# Mutations in an antibody Fv against a DUF2789 domain-containing protein

The target, a DUF2789 domain-containing protein from Pseudomonadota: MDTTPHSMETLFAQLGLPNDLPSIERFIATCGHLDNGLPLHEARFWTPAQAAFLRDAVTQDADWAETVDALNTRLHARPRTA

The starting Fv, with each chain numbered sequentially: VH: EVQLQQSGPVLVKPGASVKISCKASGYTFTSSNMHWVRQSNGKSLEWIGRIFPETGETSYKHNFKDKASLTVDKSSSTAYMELHSLTSEDSAVYYCARNNFDYWGQGTTLTVSS VL: QAVVTQESALTTSPGETVTLTCRSSTGVDSLWFGANWVQEKPDHLFTGLIAGTEGRVPGVPARFSGSLIGDKAALTITGAQTEDEAIYFCALQDGEGAVFGGGTKLTVL

The two are predicted to dock like this:
């Protein structure tokens, strides 16, 4: 039965990526801190298909939009250096 | 207990198509990707593709894009790989493997004999 | 696509610590999504050992551990045993999908 609605885990699986929580946290820690002006889908680590999915999900697929926005927020989070 | 049970060995002639099954148990089948991998003629492993059973979304290694087709049956927790236009170079042992390759099927030997 | 390189063979003795490594031709970028380690024993028996670089798969003995060393993923066997004689593969993500190394044949004598 469907046990994985609209979560970070299902988003990563949809993108074809490892979707266990440790893998997700590791990716965000390694690849986060995107420049404030860089759109999520333009980050260098996506394939063209992944980039297209992320770009379109915010505007055309309400089921994924909230989760993609959450990923965008987490990848743009700024560390404090002070 | 996670188990992945694959269909039995297959012997076919060049040009044929075959469908290999992988029945999952011991976890929520729809929660993560199922991967397909082959090992031909020695040690090397080649990733073929993956399917996310929840949505049916697939990705394929470029050289397998026209060779393999991945599907699932959610009601039976079974993943399928169909291989097309087989040649002797496709003879290998084919495996399904769950997410991150933590659990593997027992393998399905495919022999393509001219 | 990335080429993933592993030692072709290593020899160790029971009780010794041995480290296997796994490096991508694209360097640290291929570690975005972690590294996975898989053991192959005779008759095509594949078992996952490490997922997500450091995550030991349930049921895998504690002597197996995963880590990063510089730009490489590493599998360390602390106190190797004779049943650890096997072929060990690593898998990395390369943007298109997973890429496997050529495997390391570990001999325990």
């Amino acid at each position: 039965m469907d046990t994985t609605p609209h979560s970070m885990e299902t988003l990563f699986a949809q993108l074809g990526l490892p979707n266990d929580l440790p893998s997700i946290e590791r990716f965000i820690a390694t690849c986060g801190h995107l420049d404030n002006g860089l759109p999520l889908h333009e980050a260098r680590f996506w394939t063209p298909a992944q980039a297209a999915f992320l770009r379109d999900a915010v505007t055309q697929d309400a089921d994924w939009a909230e989760t993609v926005d959450a990923l965008n927020t987490r990848l743009h989070a700024r560390p404090r250096t002070a | 207990e996670v188990q992945l049970q694959q269909s039995g060995p297959v012997l076919v002639k060049p040009g044929a198509s075959v469908k290999i099954s992988c029945k999952a148990s011991g976890y929520t089948f729809t929660s993560s990707n199922m991967h397909w991998v082959r090992q031909s003629n020695g040690k090397s492993l080649e990733w073929i593709g993956r399917i996310f059973p929840e949505t049916g979304e697939t990705s394929y290694k470029h050289n397998f894009k026209d060779k393999a087709s991945l599907t699932v049956d959610k009601s039976s927790s079974t993943a399928y790989m169909e291989l097309h236009s087989l040649t002797s170079e496709d003879s290998a042992v084919y495996y399904c493997a769950r997410n991150n390759f933590d659990y593997w099927g027992q393998g399905t030997t495919l022999t393509v004999s001219s | 696509q990335a080429v993933v390189t592993q030692e072709s063979a290593l020899t160790t003795s029971p009780g010794e610590t041995v480290t296997l490594t796994c490096r991508s031709s694209t360097g640290v970028d291929s570690l975005w999504f972690g590294a996975n380690w898989v053991q192959e024993k005779p008759d095509h028996l594949f078992t996952g050992l490490i997922a997500g670089t450091e995550g030991r798969v349930p049921g895998v003995p504690a002597r197996f551990s995963g880590s990063l060393i510089g730009d490489k993923a590493a599998l360390t066997i602390t106190g190797a045993q004779t049943e650890d004689e096997a072929i060990y593969f690593c898998a990395l993500q390369d943007g298109e999908g997973a890429v496997f190394g050529g495997g390391t044949k570990l001999t325990v004598l």

All structures and effects on binding are computed rather than measured, and may be mistaken.

## Trial 1: heavy F52Y and light G34K

Together, heavy F52Y and light G34K are predicted to be severely damaging. Phe52, in CDR-H2, lies against target Thr10, Ala13 and Gln14, while Gly34, in CDR-L1, makes no lasting contact. The variant cannot be placed reliably, so either the added hydroxyl or the long lysine could be responsible.

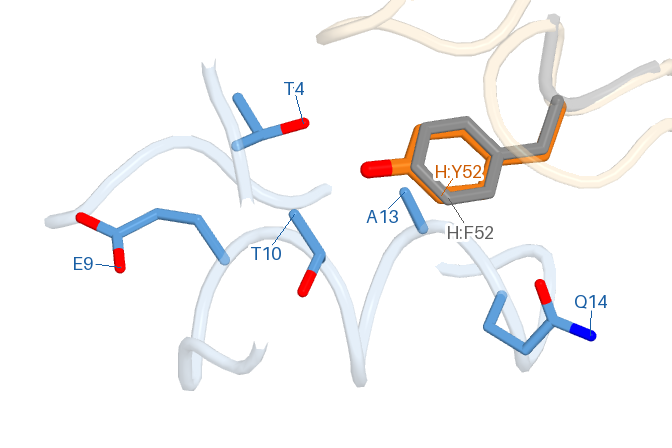
Heavy F52Y overlaid on the earlier pose near target Thr10, Ala13 and Gln14, with the old side chain gray, the new one orange and target residues blue. Here and below, any dashes link polar atoms that lie close in one sampled model; the text follows the consensus of the predictions, so the two can differ.

## Trial 2: light W32I

Light W32I is predicted to be advantageous. The CDR-L1 tryptophan rests on target Cys31 and Phe45. Isoleucine keeps those contacts and adds Thr30, suggesting that a compact, branched side chain fits this largely nonpolar patch better than a broad indole. The variant becomes the working design.

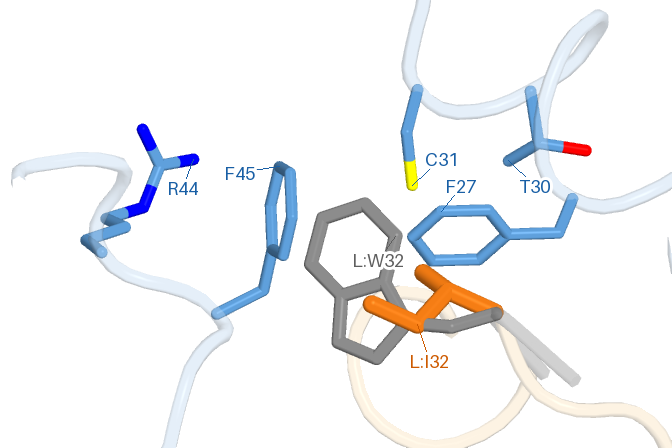
Light W32I beside target Thr30, Cys31 and Phe45.

## Trial 3: light D29M and E96D

Combining light D29M with E96D is also predicted to be advantageous. In CDR-L1, Asp29 only grazes target Arg44, whereas methionine settles against Phe27 and Phe45, natural partners for a flexible hydrophobic chain. In CDR-L3, shortening Glu96 moves its contact from target Thr47 to Gln50. Light Ile32 leaves Phe45, while light Phe33 gains packing on target Pro18 and Ser23. Both mutations are carried forward, their separate contributions unknown.

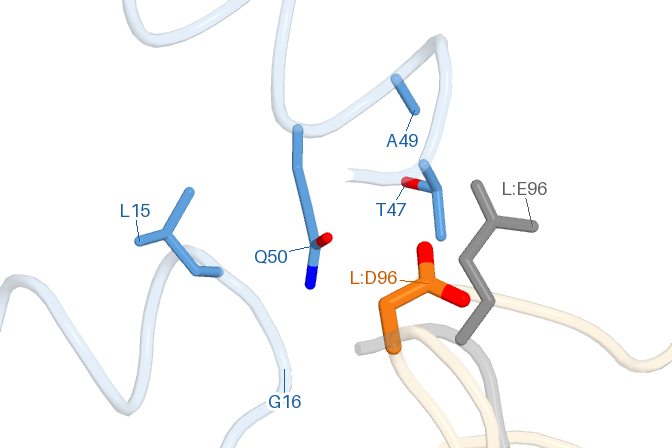
Light E96D among target Thr47, Ala49 and Gln50.

## Trial 4: heavy S32N and light D96K

Heavy S32N with light D96K is predicted to be highly damaging. Position 32, in CDR-H1, only brushes target Asn19 before and after. Lys96 reverses the charge, gives up packing on target Gln50 and scarcely reaches Thr47. Light Gly95 gains a backbone hydrogen bond to Gln50, but heavy Arg50 and Glu57 lose their bonds to target Gln14, and light Gln93 its bond to Gly16. The disturbance thus spans both chains.

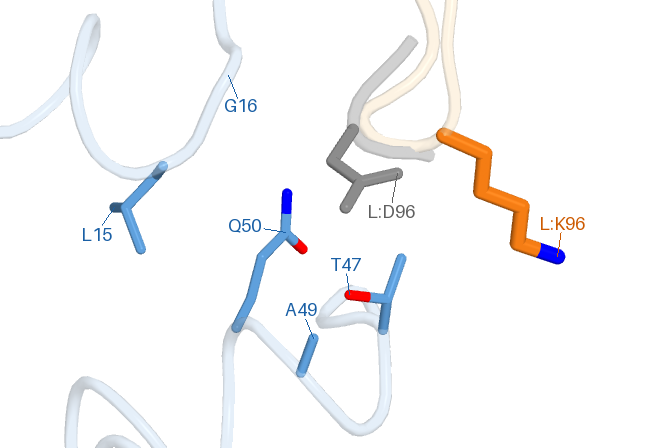
Light D96K near target Thr47 and Gln50.

## Trial 5: heavy E54N and light D96Q

The pairing of heavy E54N and light D96Q is predicted to be damaging. Glu54, in CDR-H2, lies against target Thr4 and hydrogen-bonds to its backbone, contacts the shorter asparagine does not maintain. Gln96 trades packing on target Gln50 for a glancing touch on Thr47, and light Gln93 releases target Gly16 and Leu17. Either lost carboxylate may matter.

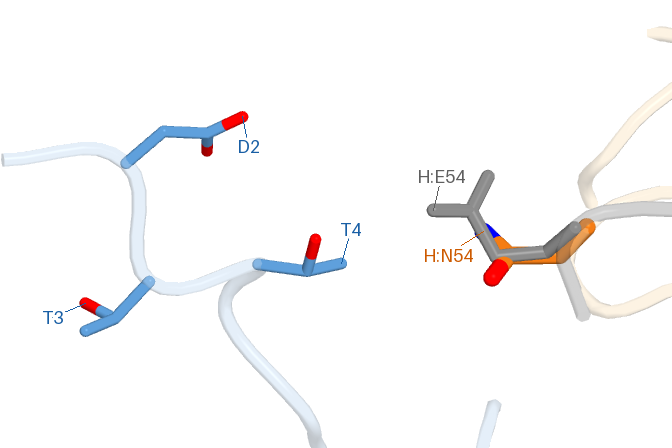
Heavy E54N beside target Asp2, Thr3 and Thr4.

## Trial 6: heavy S32K and light G34R

For heavy S32K with light G34R, the predicted effect is severely damaging. The original serine and glycine merely skim target Asn19 and Arg26, respectively. With long, positive side chains in their place, no dependable pose emerges. Crowding or repulsion is plausible at this edge of the site.

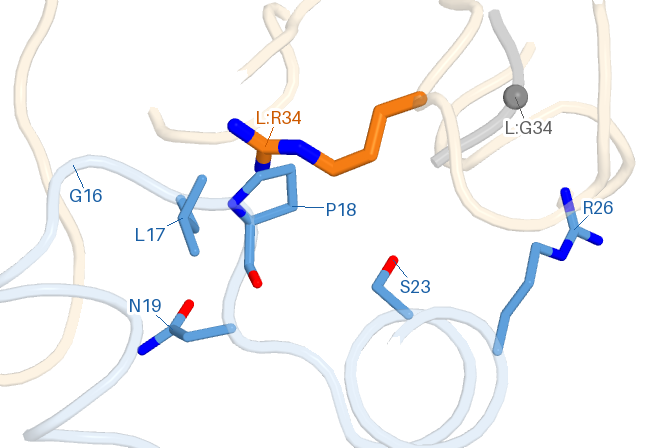
Light G34R overlaid on the earlier pose near target Pro18, Asn19, Ser23 and Arg26.

## Trial 7: light G34R

On its own, light G34R is predicted to be severely damaging, again leaving no credible complex. It could therefore account for trial 6 unaided. Arginine and the lysine of trial 1 both put bulk and positive charge near target Arg26. Glycine may supply needed space, or a backbone shape that supports CDR-L1.

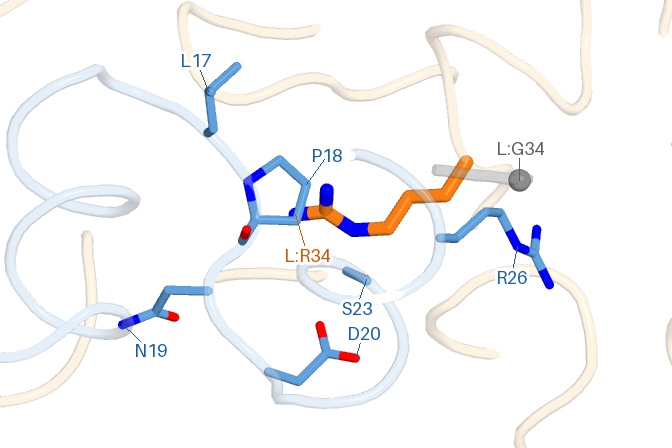
Light G34R alone, overlaid on the earlier pose near target Asp20, Ser23 and Arg26.

## Trial 8: heavy S32Y and light D96Q

Heavy S32Y plus light D96Q is predicted to be strongly damaging. Tyrosine loses even the serine's faint contact with target Asn19. As in trial 5, Gln96 leaves target Gln50 and light Gln93 releases Gly16 and Leu17, which links those losses to the shared mutation. The steeper decline here suggests that S32Y costs more than E54N.

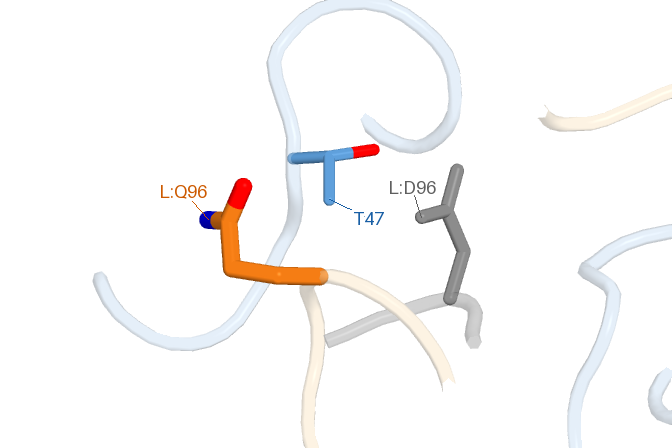
Light D96Q near target Thr47, with the earlier binder overlaid on the new pose.

## Trial 9: light T53H and D96E

Light T53H together with D96E is predicted to be advantageous. In CDR-L2, histidine preserves the threonine's hydrogen bond to target Arg26 and adds packing, as a flat ring can against arginine. The restored Glu96 stays on target Gln50 and, being longer than aspartate, also hydrogen-bonds to Thr47. Either gain could explain the result, and both mutations enter the working design.

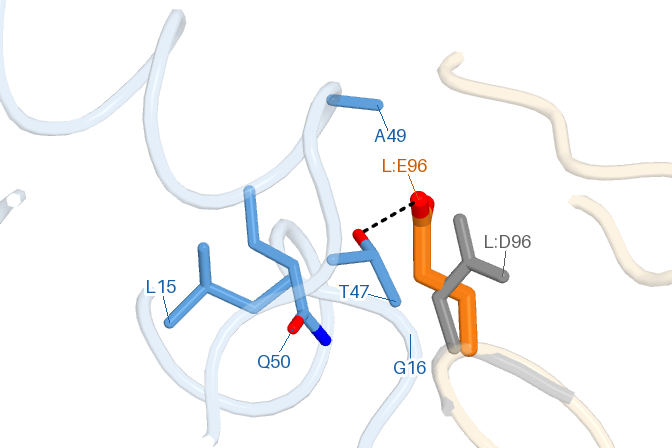
Light D96E beside target Thr47 and Gln50.

## Trial 10: heavy N33S

The single mutation heavy N33S is predicted to be severely damaging. Asn33, in CDR-H1, sits against target Ala13 and hydrogen-bonds to its backbone. With serine, the model finds no trustworthy pose. Although still polar, serine is probably too short to stand in for the amide.

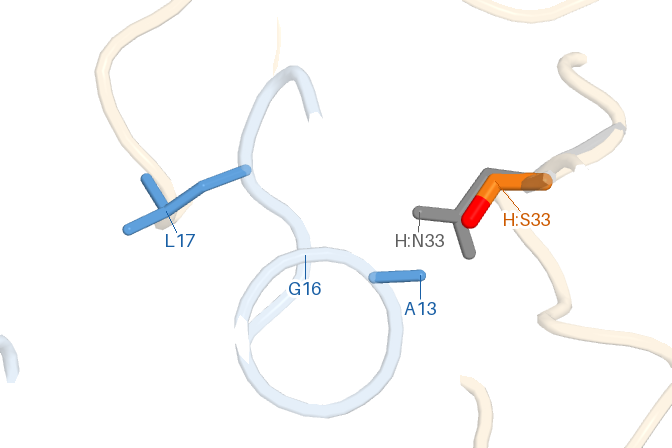
Heavy N33S overlaid on the earlier pose near target Ala13, Gly16 and Leu17.

## Trial 11: heavy T55N and light F33Y

Introducing heavy T55N and light F33Y is predicted to be very damaging. In CDR-H2, Asn55 retains the threonine's hydrogen bond to target Gln14 but not its packing. Tyr33 stays on target Leu17 and Phe27 and bonds to the Phe45 backbone, but leaves Pro18 and Ser23. Heavy Arg50 also loses its bonds to the target backbone at Ala13 and Gln14. The contacts gained apparently cannot offset these losses.

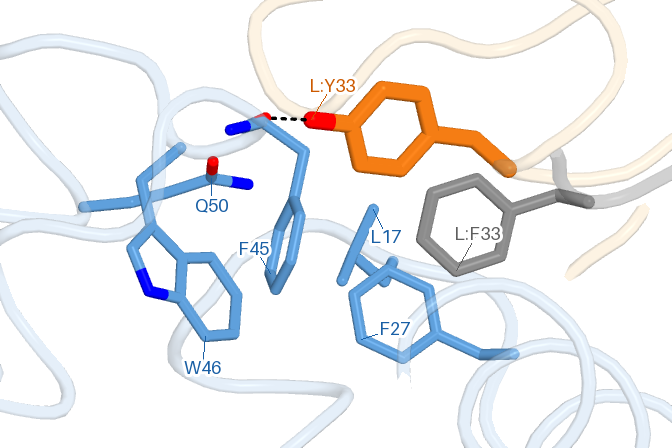
Light F33Y near target Leu17, Phe27 and Phe45, with the earlier binder overlaid on the new pose.

## Trial 12: light F33L and E96D

Light F33L with E96D is predicted to be damaging. Phe33 spans target Leu17, Pro18, Ser23 and Phe27, but the smaller leucine holds only Phe27, which light Ile32 now leaves. Asp96 loses the bond to target Thr47 and only skims its surroundings. Since earlier working designs accommodate aspartate here, the missing ring is a reasonable, though unproven, suspect.

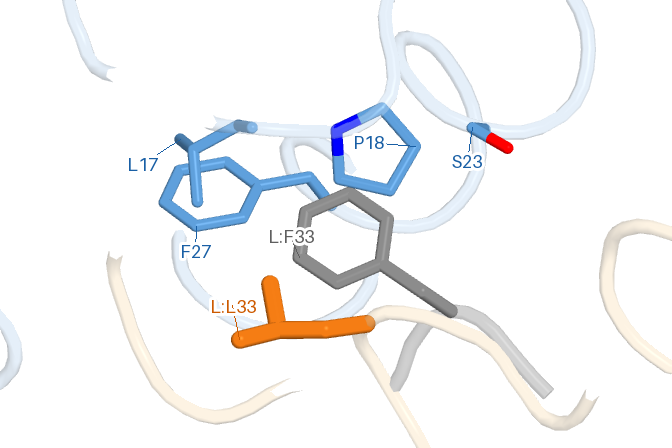
Light F33L among target Leu17, Pro18, Ser23 and Phe27.

## Trial 13: heavy S31H and light H53T

A strongly damaging effect is predicted for heavy S31H with light H53T. In CDR-H1, His31 keeps the backbone hydrogen bond to target Asn19 and adds contact with Glu9. Thr53 still lies against target Arg26 but lacks the histidine's hydrogen bond. Heavy Asn99 also loses its bond to target Asn19, and light Ile32 and Phe33 shed some packing. Neither mutation can be singled out.

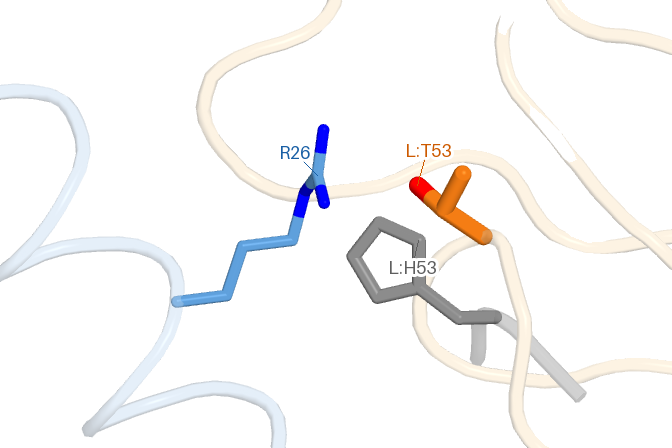
Light H53T beside target Arg26.

## Trial 14: heavy T55Q and light E96L

Heavy T55Q and light E96L are jointly predicted to be severely damaging, and the complex cannot be modelled with confidence. Glutamine may be too long to reproduce the threonine's fit against target Gln14. Leucine cannot supply the glutamate's hydrogen bond to target Thr47, and brings a nonpolar group beside Gln50.

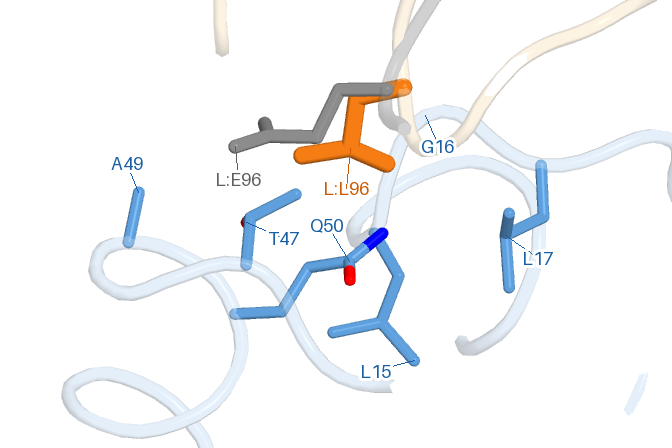
Light E96L overlaid on the earlier pose near target Thr47 and Gln50.

## Trial 15: light F33V and G95P

Making light F33V and G95P is predicted to be highly damaging. Valine retains only target Pro18 from the phenylalanine's broad footprint. In CDR-L3, Pro95 replaces the glycine's slight contacts with packing on target Leu17 and a backbone hydrogen bond to Gln50. However, the pose shifts, and light Gln93 loses target Gly16 and Leu17. Lost aromatic surface and a stiffened loop could each contribute.

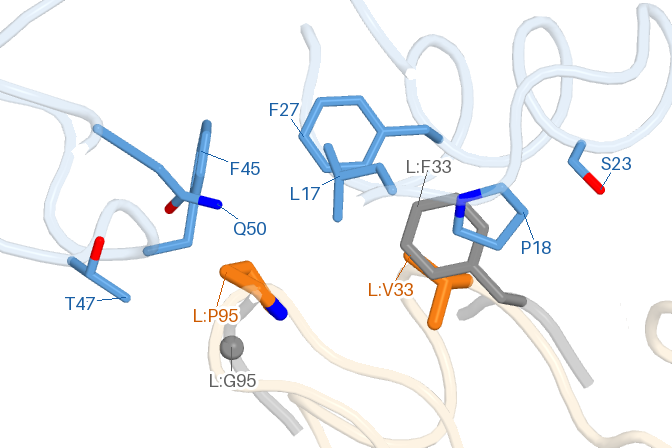
Light F33V and G95P near target Leu17, Pro18, Phe27 and Gln50.

## The resulting design

The best design is that of trial 9, predicted to bind far better than the start and modelled with a confident interface. It carries light D29M, W32I and T53H, with Glu96 restored and the heavy chain unchanged.

Its sequence: VH: EVQLQQSGPVLVKPGASVKISCKASGYTFTSSNMHWVRQSNGKSLEWIGRIFPETGETSYKHNFKDKASLTVDKSSSTAYMELHSLTSEDSAVYYCARNNFDYWGQGTTLTVSS VL: QAVVTQESALTTSPGETVTLTCRSSTGVMSLIFGANWVQEKPDHLFTGLIAGHEGRVPGVPARFSGSLIGDKAALTITGAQTEDEAIYFCALQDGEGAVFGGGTKLTVL

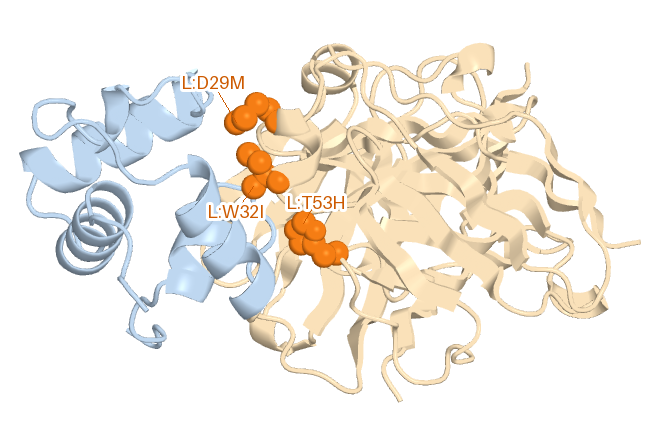
The whole final complex, with the target pale blue, the binder pale orange and side chains that differ from the start as orange spheres.

## What this target wants from a binder

On the heavy chain, the predictions favor preserving the polar network. Asn33 and Arg50 bond to the target backbone at Ala13, while Arg50, Thr55 and Glu57 engage Gln14, with Phe52 packed alongside. The Ser31 backbone and Asn99 hold target Asn19, and Asn100 holds Asp20.

On the light chain, they favor hydrophobic residues around target Phe27: a branched Ile32 and an aromatic Phe33 that also covers Leu17, Pro18 and Ser23. Met29 accompanies an improvement but is not a steady contact in the final model. Nearby polar partners suit His53 at target Arg26, Gln93 at the Gly16 backbone, and an acidic residue at 96, with glutamate reaching both Thr47 and Gln50.

The predictions argue most directly against arginine at light 34 and serine at heavy 33. Paired mutations also caution against enlarging heavy Ser32, replacing heavy Thr55 or light Phe33, and removing the negative charge at light 96.